# Fitting an antibody to a basic patch on a FAS1 domain

How does a binder grip a surface rich in arginine, lysine and tyrosine? Charged tips need partners or water, aromatic rings offer surfaces for packing, and exposed backbone invites hydrogen bonds. This site, on a FAS1 domain of bovine transforming growth factor-beta-induced protein ig-h3, presents all three.

Target: SAKTLFELAADSDVSTAIDLFRQAGLSSHLSGNERLTLLAPMNSVFKDGTPPINARTKNLLLNHMIKDQLASKYLYHGQTLDTLGGRKLRVFVYRNSLCIENSCIAAHDKRGRYGTLFTMDRML

Starting antibody Fv: VH: QVQLQESGAGLVKPSETLSLTCGVAGGSISHYLWSWIRQPPGKGLEWIGEILSPGRTNYNPSLKSRVTISVDTSKSQFSLKLSSVTAADTAVYYCARERPRDSPSYPFDYWGQGTLVTVSS VL: DIQMTQSPSILSASVGDRVTITCRASQSIDIFLAWYQQKPGKAPTLVIYDATTLESGVPSRFSGTESGTEFTLTISSLQPDDFATYYCQQDYDSLFTFGQGTKLEIK

Predicted complex (target, then binder):
């Protein structure tokens, strides 16, 4: 019953983000055995369109993948997170929200054997 | 090695507040999740709640209205208060640490020895 | 709420027996299940985590399986030190729910 990031995403209102990963040639990170966290923007983030697929967008998408299987309950204010794209992201803990940079977690952790999905309220 | 030790009053009167402290030795208290778990005599285990130093909490919904867990990093201690106790709250109370992130699940890797708290008039 | 149901509640067995204890979740919990051993008057100790992974220092006669919502703990050749109460515990939903326990007794 182990689920991949792709399977976790299937019922999480993040299909547009998943399509971007597929179009950018990054699908292997969603179906693989790497212990990763996907910071997936909700479909509503893309209501006005999606970015074009190019090297910049590919790197942006890789910056939505954390080199660790995170649990939101372990995240602390000021913590830095390493991405596959090379960017370091900072965690901000507020009274009523938990944010990674300016993108806040909209839905609780979706956990699988090899990865965790966070649904985010904006693109990083 | 991390060592956990519960302390507090072993007898509490009904309607009063049960208060326990867990001392943490041999390791850092910061950036770990610390739990209280109880076991009524002859019965099973019930998770009460957890705290991340510095101070985010998560409680068992069935107890949430009566539970406060806190941490004092300067003393390397975390504490449980359970208000409005009844005889149903008589149990052995354990403190425990969740294993930090080297596996998908979050098992409890260190436990205190447990302390019996009896609620009786 | 995720409920964990263990069976049997009491299991009588002899040294050398192969025993199996079952834990069933009320919904899918993926692999997010642990098994604990508890001897009288002592705190529980971790035996298996991630459904099938043996904790360091635990004898290899202990093993775990998972299939759907059914999880098992097996002791392949029971030793005197293994008579204890066993609990499963899930953490899939960021809460911790224990099964009601299985007491493994000497026959």
């Amino acid at each position: 019953s182990a689920k991949t990031l792709f399977e976790l995403a299937a019922d999480s209102d993040v299909s547009t983000a998943i399509d971007l990963f597929r179009q950018a040639g990054l699908s292997s990170h969603l179906s693989g055995n790497e212990r990763l966290t996907l910071l997936a923007p909700m479909n509503s983030v893309f209501k006005d369109g999606t970015p074009p697929i190019n090297a910049r967008t590919k790197n942006l998408l890789l910056n939505h993948m954390i080199k660790d299987q995170l649990a939101s309950k372990y995240l602390y204010h000021g913590q830095t997170l390493d991405t596959l794209g090379g960017r370091k992201l900072r965690v901000f803990v507020y009274r009523n929200s938990l944010c990674i940079e300016n993108s806040c977690i909209a839905a609780h952790d979706k956990r699988g054997r090899y990865g965790t999905l966070f649904t985010m309220d904006r693109m990083l | 090695q991390v060592q956990l030790q519960e302390s507090g009053a072993g007898l509490v009167k009904p309607s009063e507040t049960l208060s326990l402290t867990c001392g943490v030795a041999g390791g850092s208290i910061s950036h770990y999740l610390w739990s209280w778990i109880r076991q009524p005599p002859g019965k099973g285990l019930e998770w009460i709640g957890e705290i991340l130093s510095p101070g985010r909490t998560n409680y068992n919904p069935s107890l949430k209205s009566r539970v406060t867990i806190s941490v004092d990093t300067s003393k390397s201690q975390f504490s449980l208060k359970l208000s409005s106790v009844t005889a149903a709250d008589t149990a052995v109370y354990y403190c425990a640490r969740e294993r930090p992130r080297d596996s998908p699940s979050y098992p409890f890797d260190y436990w205190g020895q447990g302390t019996l708290v009896t609620v009786s008039s | 709420d995720i409920q964990m149901t263990q069976s049997p509640s009491i299991l009588s067995a002899s040294v050398g027996d192969r025993v199996t204890i079952t834990c069933r979740a009320s919904q899918s919990i993926d692999i997010f299940l642990a098994w604990y051993q508890q001897k009288p008057g002592k705190a529980p100790t971790l035996v298996i985590y991630d459904a099938t992974t043996l904790e360091s220092g635990v004898p290899s006669r202990f093993s775990g399986t998972e299939s759907g919502t059914e999880f098992t703990l097996t002791i392949s050749s029971l030793q005197p030190d293994d008579f204890a109460t066993y609990y499963c515990q899930q953490d899939y939903d960021s809460l911790f729910t224990f099964g009601q326990g299985t007491k493994l007794e000497i026959k």

Every structure and effect here comes from computing and comparing predicted interfaces, not from measurement. H: and L: mark the antibody's heavy and light chains, unprefixed residues belong to the target, and numbering is sequential along each chain. Each mutant is compared with the parent sequence, the best design so far, and its edits are discarded unless it improves on that parent.

## H:arginine 56 to asparagine

Problem: Does H:Asn56 leave predicted binding unchanged?

Solution: Yes, about unchanged. In CDR-H2, H:Arg56 hydrogen-bonds to the backbone of Ser72, Lys73 and Leu75, whereas the shorter asparagine only grazes Leu75 and Val93. A new salt bridge between L:Asp30 and Arg113 may offset the loss.

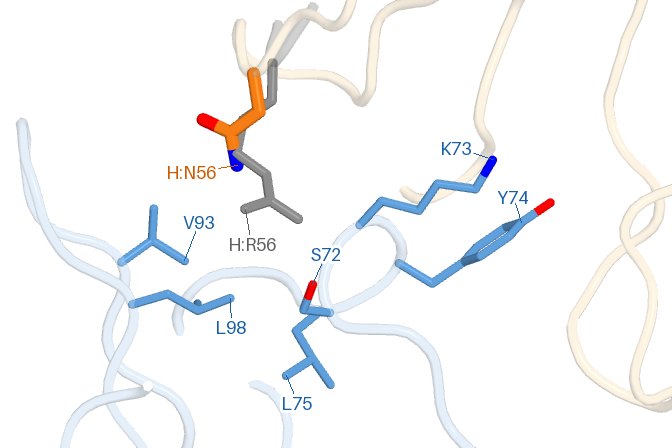
H:arginine 56 to asparagine near Ser72, Lys73 and Leu75, with the old side chain gray, the new one orange and target residues blue. Only one of the repeated predictions is pictured each time, with dashes for its possible hydrogen bonds; some don't hold up in repeat predictions, and the text doesn't count them.

## H:leucine 33 to valine and H:arginine 101 to threonine

Problem: Is this mutant predicted to bind worse?

Solution: No, about equally. H:Val33 keeps Tyr74 but loses Lys73. H:Thr101 gives up arginine's hydrogen bond to the Gln69 backbone and its packing against Leu70 and Tyr74. Removing a positive charge beside Arg35 may compensate.

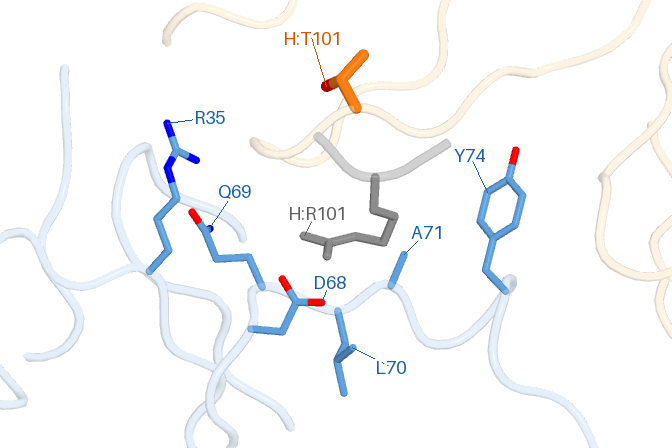
H:arginine 101 to threonine, with Arg35, Gln69 and Tyr74.

## H:glutamate 98 to glutamine

Problem: True or false: H:Gln98 changes predicted binding very little.

Solution: True. Glutamate's salt bridge to Lys73 gives way to a backbone hydrogen bond to Tyr74. H:Glu50 still pairs with Lys73, so one acidic partner may suffice.

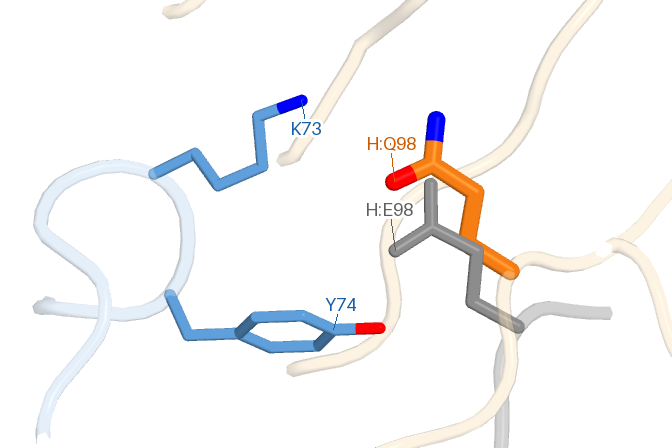
H:glutamate 98 to glutamine, with Lys73 and Tyr74.

## H:histidine 31 to tyrosine and L:phenylalanine 32 to arginine

Problem: If these edits were made, would predicted binding suffer?

Solution: Yes, probably. The antibody sits differently, with H:Tyr31 leaving histidine's partner Tyr76 for Phe92, Tyr94 and Glu101. Where L:Phe32 lies against Arg111 and Gly112, L:Arg32 merely brushes Arg95. Repulsion from Arg111 is plausible, but neither edit is tested alone.

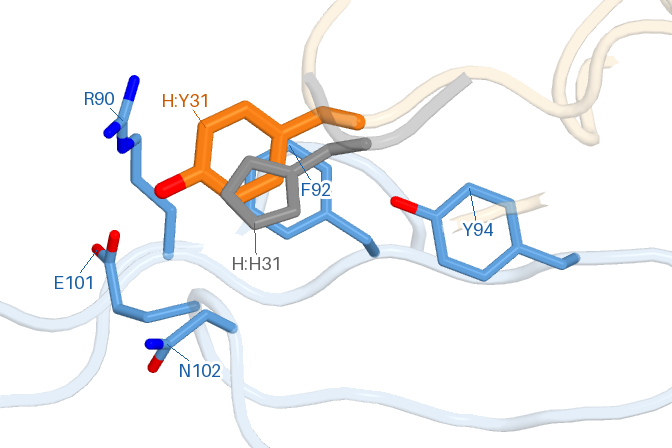
H:histidine 31 to tyrosine near Phe92, Tyr94 and Glu101, with the old binder laid onto the new pose.

## H:aspartate 102 to leucine and H:tyrosine 106 to phenylalanine

Problem: Do these CDR-H3 edits leave predicted binding unchanged?

Solution: No, it rises slightly, and this mutant becomes the parent sequence. H:Phe106 keeps tyrosine's contacts with Ala71, Lys73 and Arg111 and adds Tyr74, which H:Pro100 now also meets. H:Leu102 loses aspartate's faint contact with Arg35. The ring may settle better without its hydroxyl, though either edit could be responsible.

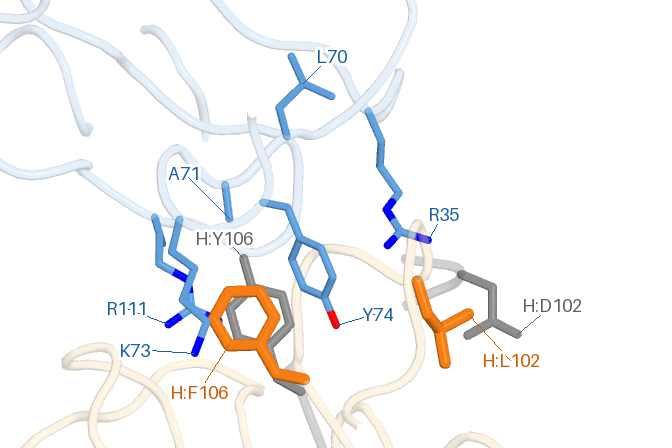
H:tyrosine 106 to phenylalanine and H:aspartate 102 to leucine, with Arg35, Lys73, Tyr74 and Arg111.

## H:leucine 33 to valine

Problem: Is the H:Val33 mutant expected to bind worse?

Solution: No, about equally. The shorter side chain again keeps Tyr74 and loses Lys73, suggesting that leucine's extra reach matters little.

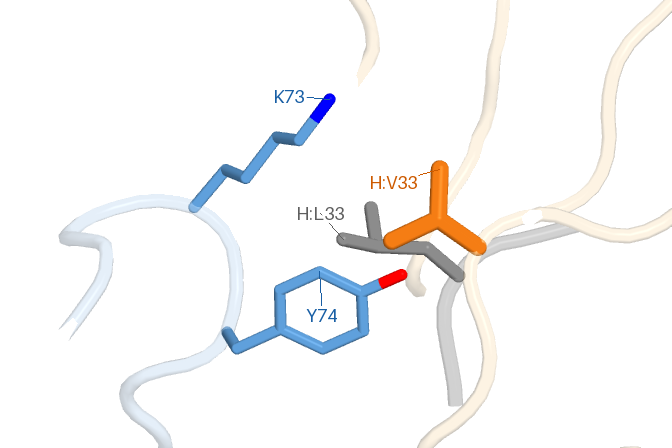
H:leucine 33 to valine, with Lys73 and Tyr74.

## H:leucine 102 to glycine, H:proline 107 to tyrosine and L:glutamate 55 to glutamine

Problem: True or false: these edits change predicted binding very little.

Solution: False; it improves, and all three enter the parent sequence. H:Gly102 makes a backbone hydrogen bond to Arg35, where leucine has no stable contact. The other two positions make no lasting target contact before or after. A more flexible CDR-H3 may help, but no single edit can take the credit.

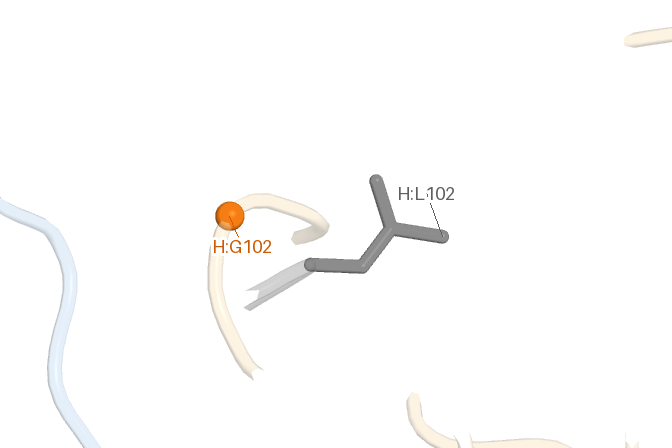
H:leucine 102 to glycine, with no target residue near enough to draw.

## H:serine 105 to tryptophan

Problem: If H:Trp105 were introduced, would predicted binding suffer?

Solution: Yes, it would. Serine only skims Arg111, while tryptophan presses against both Gln69 and Arg111. Despite added packing elsewhere, H:Pro100 loses Tyr74, H:Arg101 loses a salt bridge to Asp68, and H:Pro104 loses its backbone hydrogen bond to Arg111. The bulky ring seems to displace its neighbours.

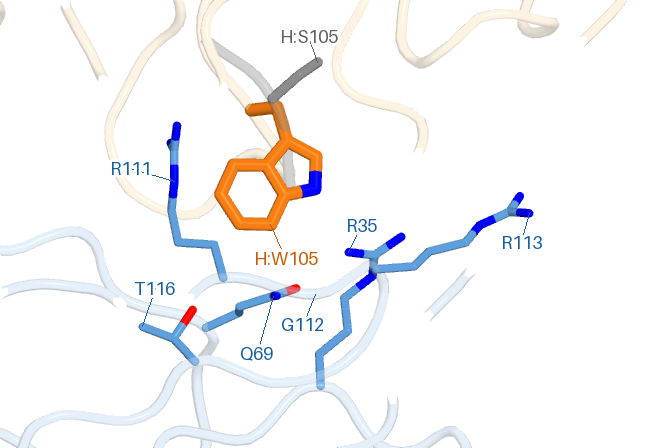
H:serine 105 to tryptophan, with Gln69 and Arg111.

## H:proline 104 to alanine

Problem: Does H:Ala104 leave predicted binding unchanged?

Solution: No, it goes up, and alanine joins the parent sequence. The backbone hydrogen bond to Arg111 persists, while packing shifts from Arg35 to Arg113. A small residue free of proline's ring may fit more easily among these arginines.

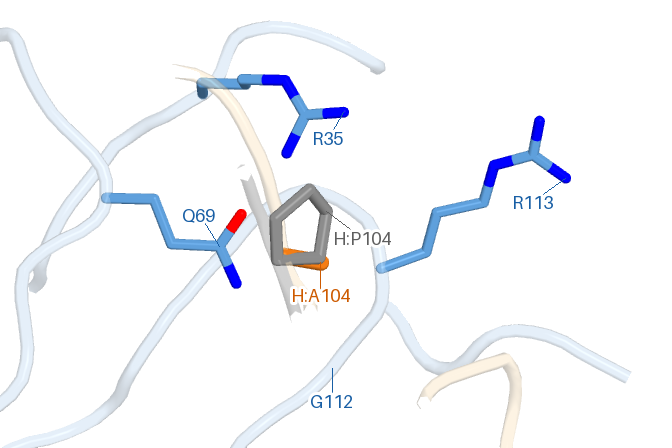
H:proline 104 to alanine, with Arg35 and Arg113.

## H:alanine 104 to serine and L:serine 94 to tyrosine

Problem: Is this mutant predicted to bind worse?

Solution: No, about equally. H:Ser104 keeps the Arg111 bond and trades alanine's packing for hydrogen bonds to Arg35, Gln69 and the Arg113 backbone. L:Ser94 scarcely reaches the target, whereas L:Tyr94 meets Ala71, Lys73 and Arg111 and hydrogen-bonds to Asp109. Losses elsewhere, including H:Arg101's bridge to Asp68 and H:Phe106's contact with Arg111, may cancel these gains.

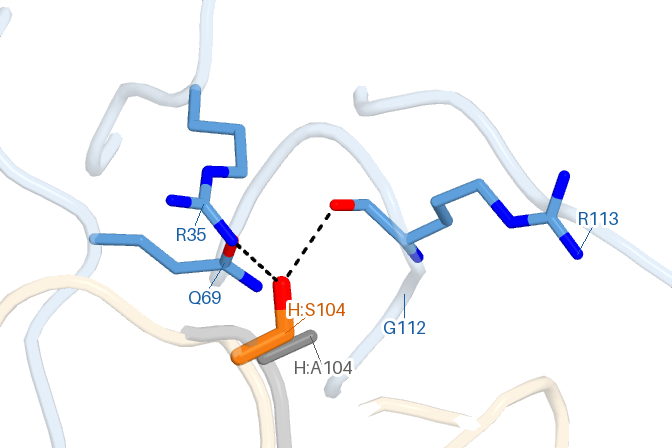
H:alanine 104 to serine, with Arg35, Gln69 and Arg113.

## H:arginine 101 to lysine

Problem: True or false: H:Lys101 changes predicted binding very little.

Solution: True. Lysine keeps the positive charge and rests against Asp68 without arginine's salt bridge, so that bridge appears dispensable.

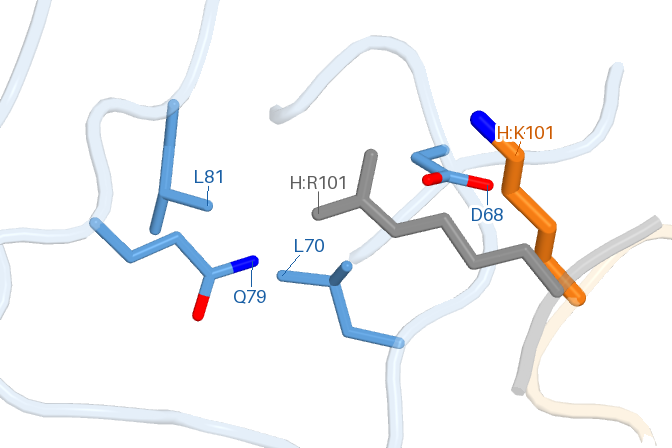
H:arginine 101 to lysine, with Asp68 and Leu70.

## H:serine 53 to aspartate, H:alanine 104 to proline and L:threonine 53 to arginine

Problem: If these edits were made, would predicted binding suffer?

Solution: Yes, it would. H:Pro104 moves its packing from Arg113 back to Arg35, undoing a favorable edit. Neither H:Ser53 nor L:Thr53 engages the target, but H:Asp53 grazes Tyr76 and L:Arg53 brings positive charge near Arg35. Proline and repulsion may together outweigh new light-chain salt bridges to Arg113.

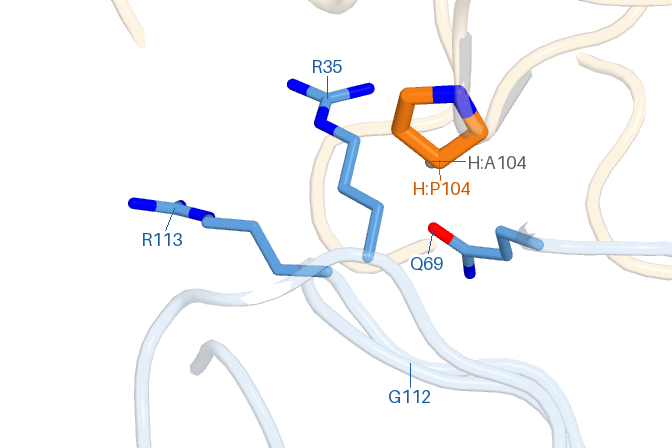
H:alanine 104 to proline, with Arg35 and Arg113.

## H:histidine 31 to arginine, H:proline 100 to valine and H:phenylalanine 106 to proline

Problem: Do these edits leave predicted binding unchanged?

Solution: No, it falls sharply. H:Arg31 keeps Tyr76 and adds a hydrogen bond to it, and H:Val100 keeps Tyr74. H:Pro106, however, loses Ala71 and Lys73 and hardly reaches Tyr74 or Arg111. H:Leu52 also loses Tyr74. Removal of the aromatic ring is the likeliest cause, though it is not tested alone.

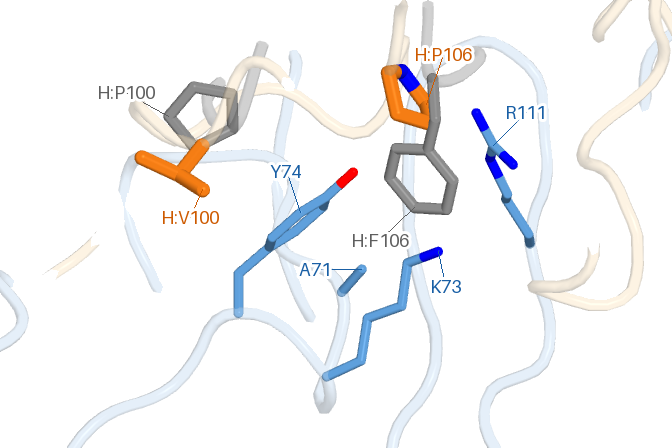
H:phenylalanine 106 to proline and H:proline 100 to valine, with Ala71, Lys73, Tyr74 and Arg111.

## H:alanine 104 to glutamine

Problem: Is the H:Gln104 mutant expected to bind worse?

Solution: Yes, far worse. Glutamine retains alanine's contacts, adding packing against Arg35 and a hydrogen bond to the Arg113 backbone. Yet the salt bridges from L:Asp50 to Arg35 and from L:Asp91 to Arg111 vanish, and H:Pro100 loses Tyr74. The longer side chain may crowd these arginines away from their acidic partners.

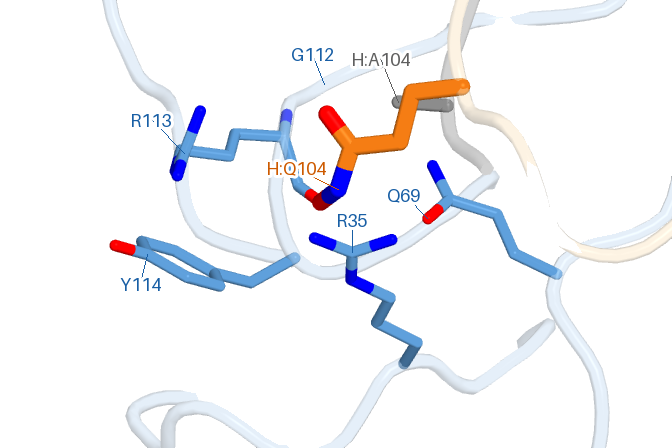
H:alanine 104 to glutamine, with Arg35, Gln69 and Arg113.

## H:leucine 33 to valine, H:alanine 104 to proline and L:isoleucine 31 to phenylalanine

Problem: True or false: these edits change predicted binding very little.

Solution: False; it deteriorates. H:Val33 loses Lys73, H:Pro104 adds Gln69 and Gly112 to alanine's contacts, and L:Phe31 keeps Arg113 while gaining Gly112. Meanwhile H:Leu52 slips from Tyr74 to Lys73, and H:Arg56 loses its bonds to the Ser72 and Lys73 backbone. Single edits point to proline rather than valine, but phenylalanine's share is unknown.

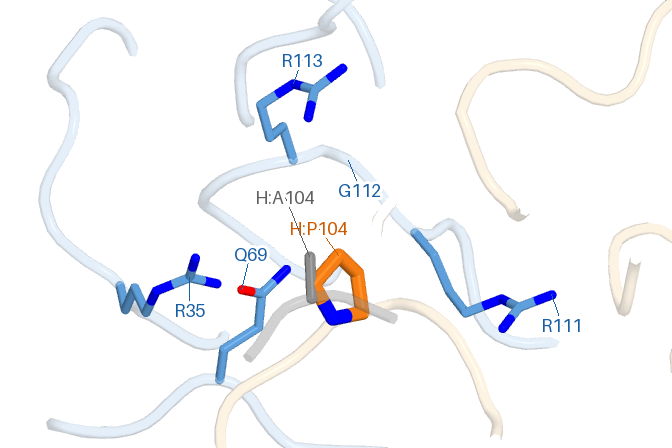
H:alanine 104 to proline, with Gln69, Gly112 and Arg113.

## What this target wants

Best design overall: VH: QVQLQESGAGLVKPSETLSLTCGVAGGSISHYLWSWIRQPPGKGLEWIGEILSPGRTNYNPSLKSRVTISVDTSKSQFSLKLSSVTAADTAVYYCARERPRGSASFYFDYWGQGTLVTVSS VL: DIQMTQSPSILSASVGDRVTITCRASQSIDIFLAWYQQKPGKAPTLVIYDATTLQSGVPSRFSGTESGTEFTLTISSLQPDDFATYYCQQDYDSLFTFGQGTKLEIK

It carries H:Gly102, H:Ala104, H:Phe106, H:Tyr107 and L:Gln55. Its interface is modelled with confidence, and it is predicted to bind far better than the starting antibody.

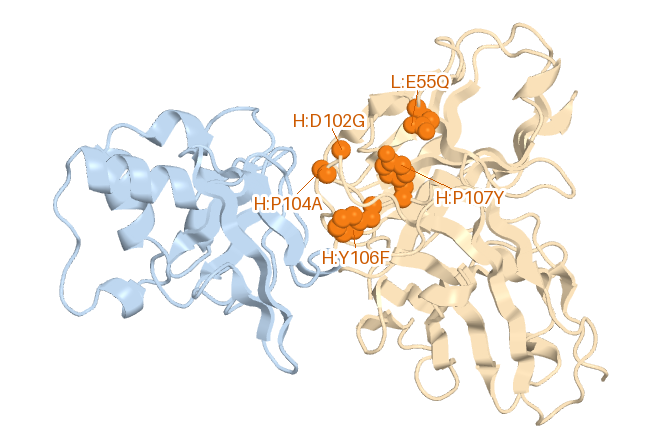
The whole final complex, with the target pale blue, the binder pale orange and side chains that differ from the start as orange spheres.

The predictions favor an aromatic ring at H:106, spanning Ala71, Arg111 and the helical residues Lys73 and Tyr74, with nonpolar support from H:Leu33, H:Leu52 and H:Pro100. They favor a small residue at H:104, either alanine or perhaps serine, whose backbone bonds to Arg111.

In the best model, acids meet the target's positive charges: H:Glu50 and H:Glu98 pair with Lys73, L:Asp50 with Arg35, and L:Asp91 with Arg111, which L:Phe32 also covers. The substitutions tried singly at H:33, H:56, H:98 and H:101 are tolerated.

The predictions disfavor proline or glutamine at H:104 and tryptophan at H:105. Less certainly, because the edits come in groups, they disfavor losing the aromatic ring at H:106 or placing arginine at L:32 or L:53. Extra contacts appear to be a poor trade when they dislodge the existing partners of Arg35, Tyr74 and Arg111.